Shaping a nanobody against a DUF2790 domain-containing protein

This site on a DUF2790 domain-containing protein mixes greasy side chains with charged and polar ones, across a helix and a neighbouring loop. A binder has to cover the nonpolar surface without cutting polar groups off from water and leaving them unpaired.

Target sequence: MSRLSYVLKYLTVIGILGFYGIAASAECRDFDAIAAANAKAASYFKDGEVFHPAVVQKVHNTSGRKEIASYIKTGEKRYSIFTLVDAECKVKFRKRTRQGD

Starting nanobody: QVQLQESGGGLVQAGGSLRLSCTTSGFTFPYYTFSWFRQAPGEEREFVGAIKPFSGKTDYADSVEGRFTISRDNAKNTFYLQMNSLKTEDTAVYYCARFSPYSVDIRDPESYDVWGQGTQVTVSS

Computed backbone of the complex, before any changes:
């Protein structure tokens, strides 16, 4: 019993060290990230509507953060809204461009 | 597993009121647009109304504007259809649906990726 206990504890320590540099991180999957990005982008306008499917432009290798372009119209005006979505699906504004800019 | 389930359907007299609920599970509810559709026998599935995340802004079909109200409760992962001043023409199976974030047309049934099983609403004269 004590010999097995030592072996288990030793293997546990080696196993933890063996996984150094491999982090299982939470991910905001593209489906949810796009939903969150579109919802936030539209909310910047009183009557904001999505008029074109969003695009995941980049996935950051280390953090898993996603750069997403959302396409929002309000009346006749059309905008591209660029956001960063983190692993918890939290959305941060990056920039806005108006169609024709 | 993503699921939507309607409840609250039934028989009601014209002029009456009814409240439908759509309980959801298996996804991050607060980020999504949700809609109600209805289908009468022999008809195509018809848009009733939608509710957007965050702002809670709603959009309704002309035939129900001013009579129906959609609301959401993010804490309960549930959204609702309050139907007032019901008419016999409102008789249908009512479906709740989740809008696909890859889509753009909230009035198009093809834009919805998850549907409930439906609940019957019958309005008698």
């Amino acid at each position: 019993m004590s010999r097995l206990s030592y072996v288990l504890k030793y293997l546990t320590v080696i196993g933890i060290l063996g996984f150094y540099g491999i982090a299982a991180s939470a991910e905001c999957r593209d489906f949810d990230a796009i939903a969150a990005a579109n919802a936030k982008a539209a909310s910047y306008f009183k009557d904001g509507e999505v008029f074109h499917p969003a695009v995941v432009q980049k996935v950051h290798n280390t953090s898993g953060r996603k750069e997403i372009a959302s396409y929002i119209k309000t009346g006749e005006k059309r905008y591209s809204i660029f956001t960063l979505v983190d692993a918890e699906c939290k959305v941060k504004f990056r920039k806005r461009t108006r169609q024709g800019d | 597993q993503v699921q939507l389930q309607e409840s609250g359907g039934g028989l009601v007299q014209a002029g009456g009121s009814l409240r439908l609920s759509c309980t959801t599970s298996g996804f991050t509810f607060p980020y999504y647009t949700f809609s109600w559709f209805r289908q009468a026998p022999g008809e195509e599935r018809e848009f009733v109304g939608a509710i957007k995340p965050f702002s809670g802004k709603t959009d309704y079909a002309d035939s129900v504007e001013g009579r129906f109200t959609i609301s959401r409760d993010n804490a309960k992962n549930t959204f609702y259809l309050q139907m007032n001043s019901l008419k016999t023409e409102d008789t249908a199976v009512y479906y709740c649906a989740r809008f696909s974030p890859y889509s753009v047309d909230i009035r198009d049934p093809e834009s919805y990726d998850v549907w409930g099983q439906g609940t019957q609403v019958t309005v008698s004269s």

Residues are numbered sequentially along each chain, not by an antibody convention. All structures and outcomes here are computed predictions about the interface, not measurements. Each design is compared with the working design, the best so far, which at first is the starting nanobody.

Q: What does P to E at position 101, in the binder's CDR3 loop, do?

A: Computed binding goes down. Proline rests against target F31, I34 and A35 and makes a backbone hydrogen bond to target N38. With glutamate the binder cannot be placed reliably, perhaps because a charge suits this nonpolar patch poorly.

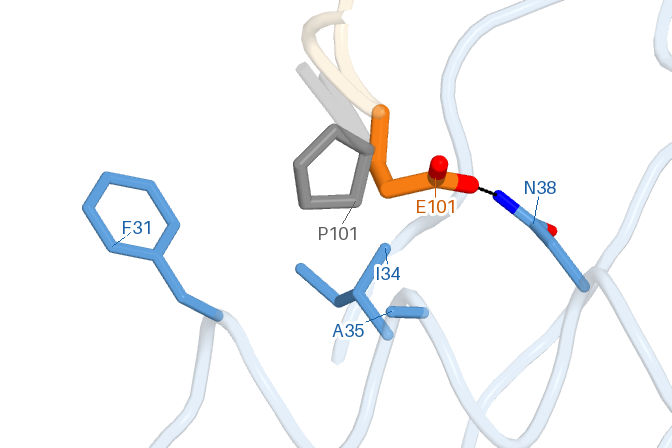
P to E at position 101, with the old side chain gray, the new one orange, and target F31, I34, A35 and N38 blue. The close-ups each come from a single predicted structure, whose polar contacts are dashed; the description keeps to bonds found in a majority of the models.

Q: What follows from F to G at position 54, in CDR2?

A: Computed binding is about level, and the working design stays. Phenylalanine lies against target A39, K40 and S43, while glycine makes no lasting contact, so the ring seems to bring little net benefit.

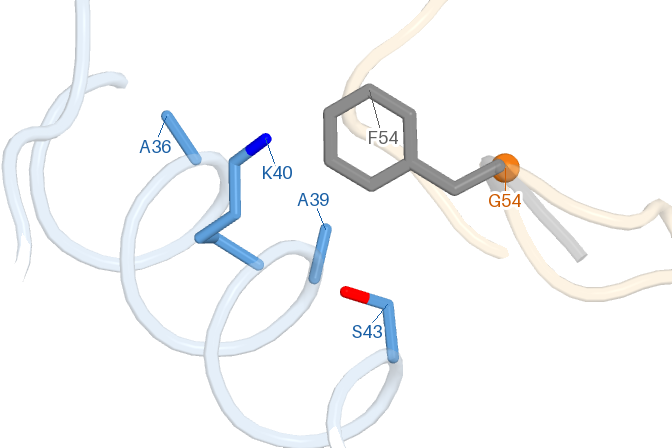
F to G at position 54, with target A36, A39, K40 and S43.

Q: How does S to N at position 100, in CDR3, fare?

A: The modelled interface improves, and N100 joins the working design. Serine only grazes target F31, whereas the longer asparagine settles against it, probably covering more of that aromatic residue.

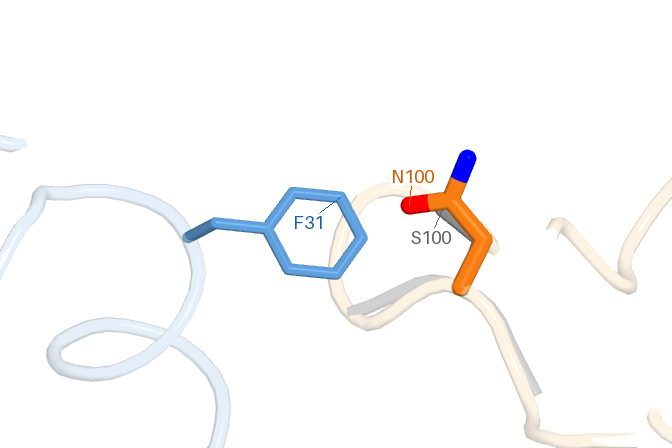
S to N at position 100, beside target F31.

Q: What about D to P at position 113, in CDR3?

A: The modelled interaction gets weaker. Aspartate leans on target F31, and proline loses that contact. Binder V104 also trades target P53 for V50, suggesting that proline's constrained backbone shifts the loop.

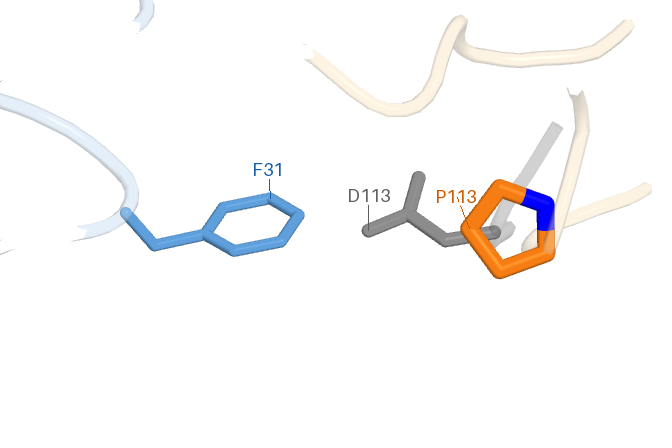
D to P at position 113, with target F31.

Q: What happens with P to D at position 101?

A: The modelled interface deteriorates. Aspartate still meets target I34 and A35 and hydrogen-bonds to N38, but gives up proline's contact with F31. The polar bond apparently cannot offset placing a charge beside nonpolar side chains.

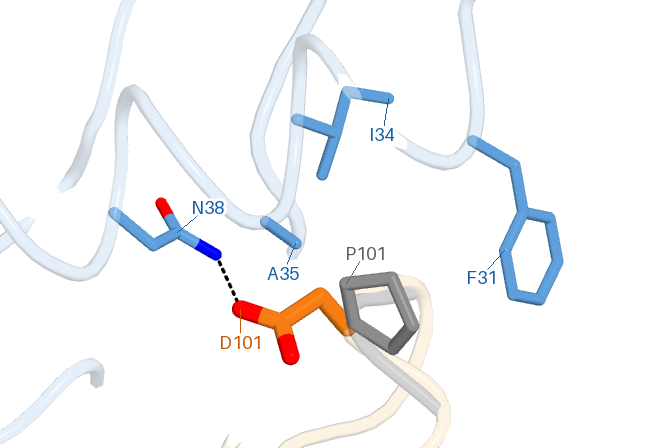
P to D at position 101, with target F31, I34, A35 and N38.

Q: How does F to L at position 54 compare?

A: Computed binding goes up, and L54 is carried forward. Of phenylalanine's partners, target A39, K40 and S43, leucine keeps only A39, so the contacts alone do not explain the gain. Since glycine brings no benefit, a medium nonpolar side chain may simply fit best.

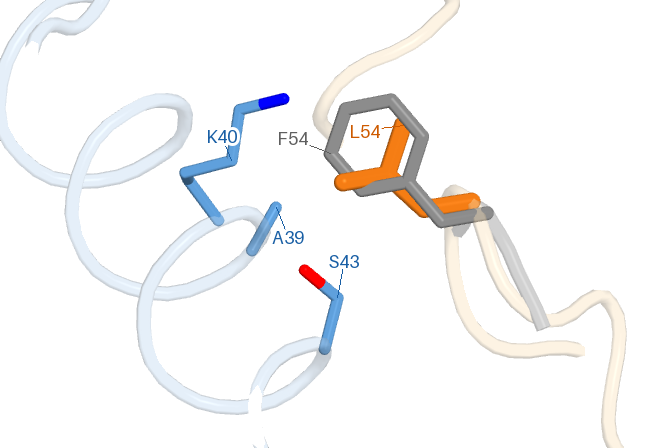
F to L at position 54, with target A39, K40 and S43.

Q: What comes of V to H at position 104, in CDR3?

A: The modelled interaction weakens. Valine sits against F51 and H52 in the target's loop, while histidine merely brushes target V50, F51 and P53. A compact hydrophobic group probably nests here better than a polar ring.

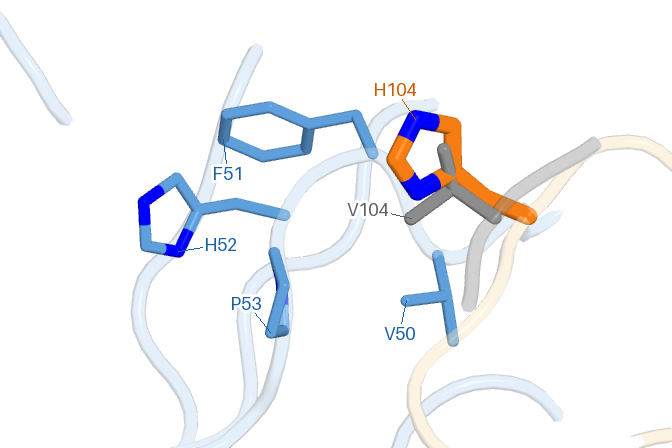
V to H at position 104, with target V50, F51, H52 and P53.

Q: What if K to Y at position 52, in CDR2, comes with V to W at position 104?

A: Computed binding drops sharply. Tyrosine loses lysine's light touch on target G48 and E49, and tryptophan lies on target V50, F51 and P53 in place of F51 and H52. Lost charge or added bulk could be responsible, and this design cannot separate them.

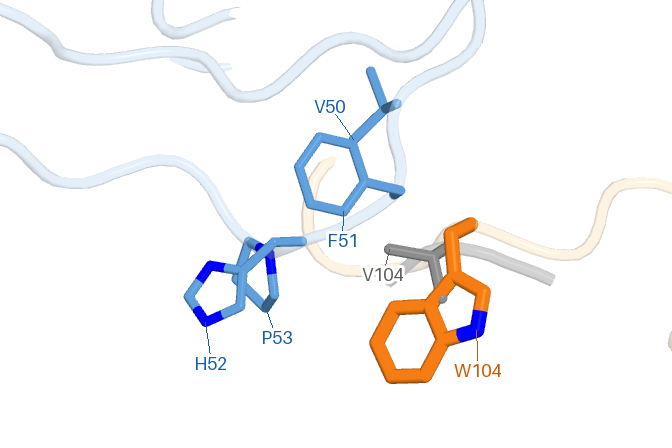
V to W at position 104, with target V50, F51, H52 and P53.

Q: How do N to L at position 100 and P to I at position 101 fare together?

A: The modelled interface deteriorates badly. Both old residues contact target F31, with proline also reaching I34, A35 and N38, but the new pair yields no trustworthy arrangement of the complex. Hydrophobic character alone appears insufficient here.

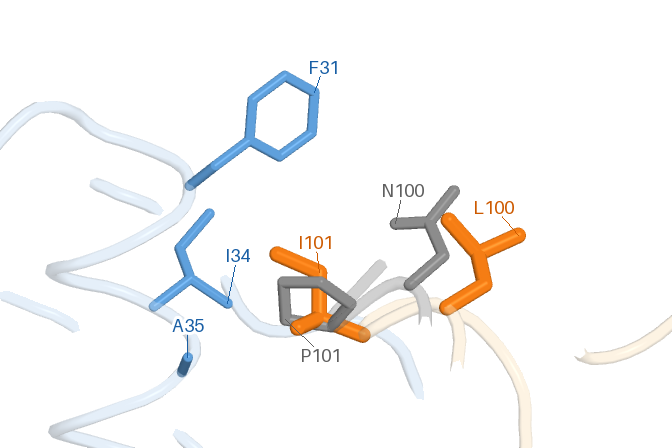
N to L at position 100 and P to I at position 101, with target F31, I34 and A35.

Q: What is the effect of R to Y at position 98, in CDR3?

A: Computed binding falls. Arginine lies against target F31 and tyrosine does not, and binder N100 and D113 lose F31 too. Binder K52 gains a hydrogen bond to the backbone of target G48, and binder L54 reaches target K40, but these seem not to repay the losses around F31.

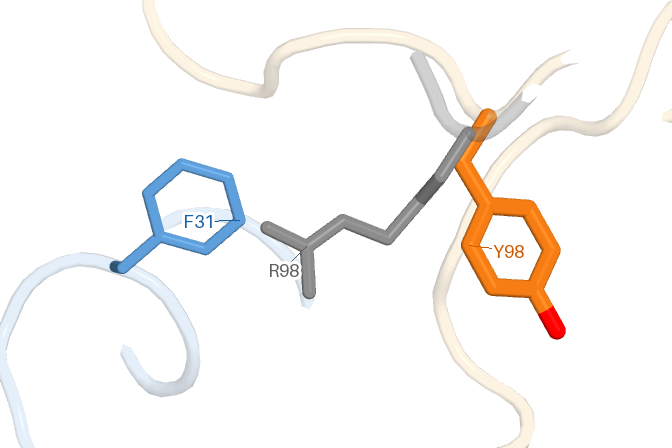
R to Y at position 98, with target F31.

Q: In CDR1, what do T to K at position 28 and Y to R at position 32 do?

A: They make the modelled interaction weaker. Lysine loses threonine's faint contact with target D32 and C89. Arginine keeps target F31 but lacks tyrosine's contact with A35 and hydrogen bond to D32. Binder R98 also leaves F31, and binder P101 loses its bond to target N38. Neither new charge pairs steadily with D32, though the blame cannot be assigned to one substitution.

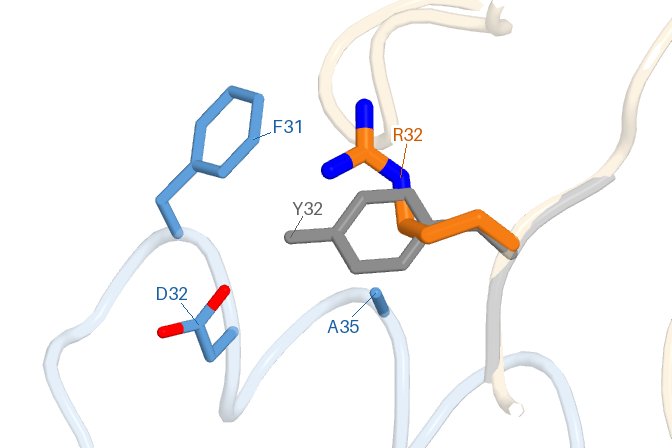
Y to R at position 32, with target F31, D32 and A35.

Q: Where does P to W at position 101 lead?

A: The modelled interaction gets much weaker. Proline's seat on target F31, I34 and A35 gives way to a complex too uncertain to interpret. The large indole may not fit against the helix.

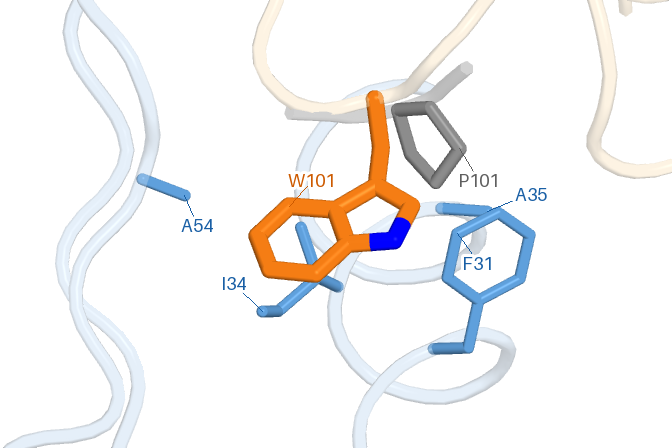
P to W at position 101, with target F31, I34, A35 and A54.

Q: And K to G at position 52?

A: Computed binding goes down. Lysine only skims target G48 and E49, and glycine holds no contact. The positive charge may help near acidic E49 even without a close pairing, or glycine may loosen the loop.

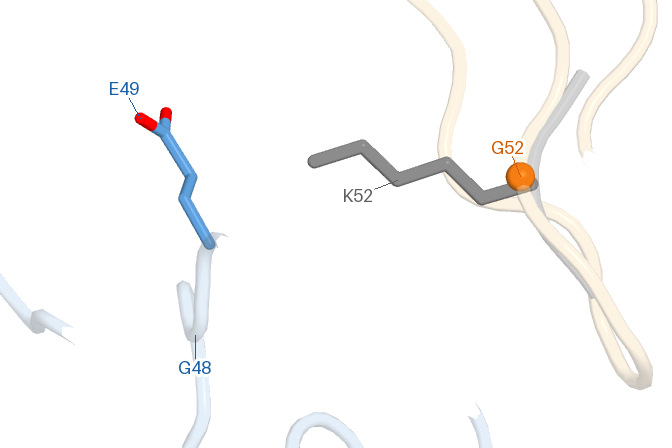
K to G at position 52, with target G48 and E49.

Q: How does P to L at position 101 turn out?

A: The modelled interface deteriorates severely. Proline's contacts with the target helix are replaced by no dependable binding geometry. Leucine is also nonpolar, so proline's compact ring and backbone restraint are probably what matter.

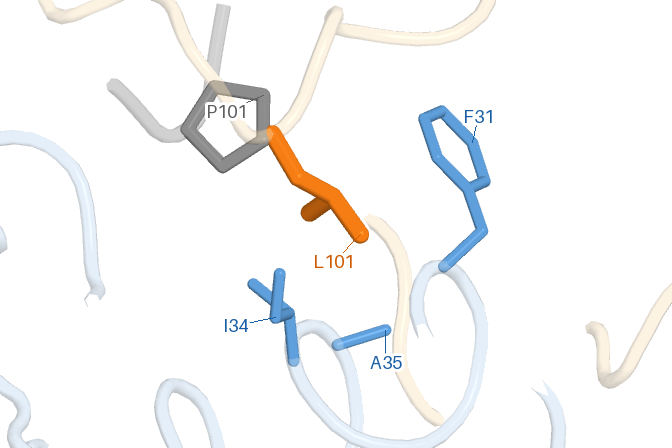
P to L at position 101, with target F31, I34 and A35.

Q: What results from K to G at position 52 with S to G at position 55, both in CDR2?

A: The modelled interaction gets weaker. The glancing contact with target G48 and E49 disappears, while position 55 has no regular partner either way. The substitution at 52 is unfavorable alone, and the second glycine does not rescue it.

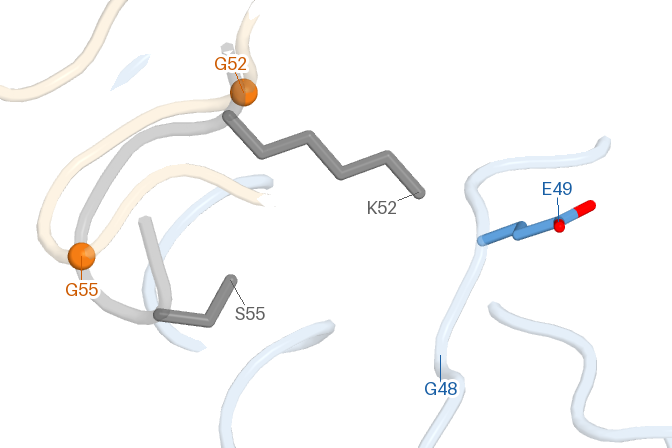
K to G at position 52 and S to G at position 55, with target G48 and E49.

Q: What happens when T to P at position 28 accompanies D to Y at position 113?

A: Computed binding goes up, and both substitutions enter the working design. Proline rests on target D32, where threonine only grazes D32 and C89. Tyrosine gives up aspartate's contact with target F31, and binder P101 loses its hydrogen bond to target N38. The closer fit at D32 may help, but neither substitution can be credited alone.

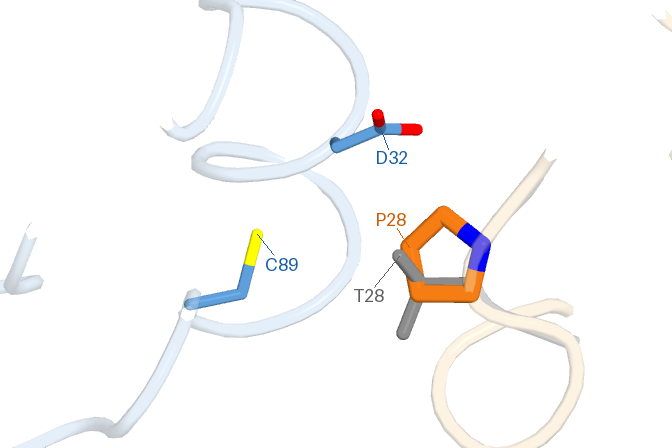
T to P at position 28, with target D32 and C89.

This design is the best of the series, with a modelled interaction far stronger than that of the start. It carries P28, L54, N100 and Y113.

Final nanobody: QVQLQESGGGLVQAGGSLRLSCTTSGFPFPYYTFSWFRQAPGEEREFVGAIKPLSGKTDYADSVEGRFTISRDNAKNTFYLQMNSLKTEDTAVYYCARFNPYSVDIRDPESYYVWGQGTQVTVSS

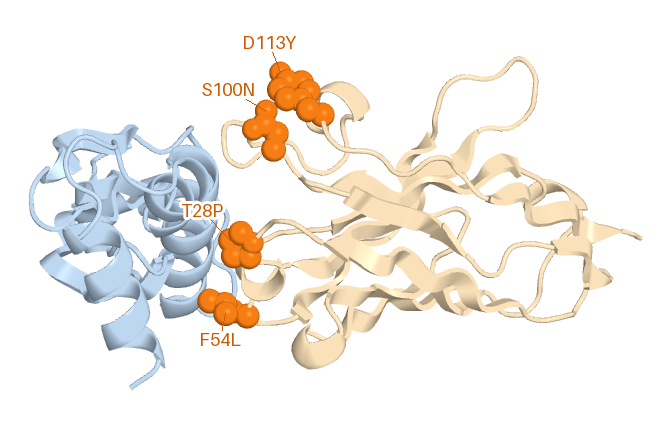
The whole final complex, with the target pale blue, the binder pale orange and side chains that differ from the start as orange spheres.

The predictions favor a binder that covers the target helix around F31, I34 and A35 with proline at 101, flanked by binder Y102 and Y32, the latter hydrogen-bonding to target D32. They prefer leucine at 54 against target A39, and valine at 104 against target F51 and H52. Binder Y31 bonds to the backbone of target C89, binder P53 meets target A39, and binder K57 forms a salt bridge with target D47, although these three, like Y102, are never varied.

At the margins, the predictions favor keeping binder K52 and R98, using asparagine over serine at 100, and taking P28 and Y113 together. They disfavor acidic or larger side chains at 101, histidine at 104, proline at 113, and the pairing of positive charges at 28 and 32.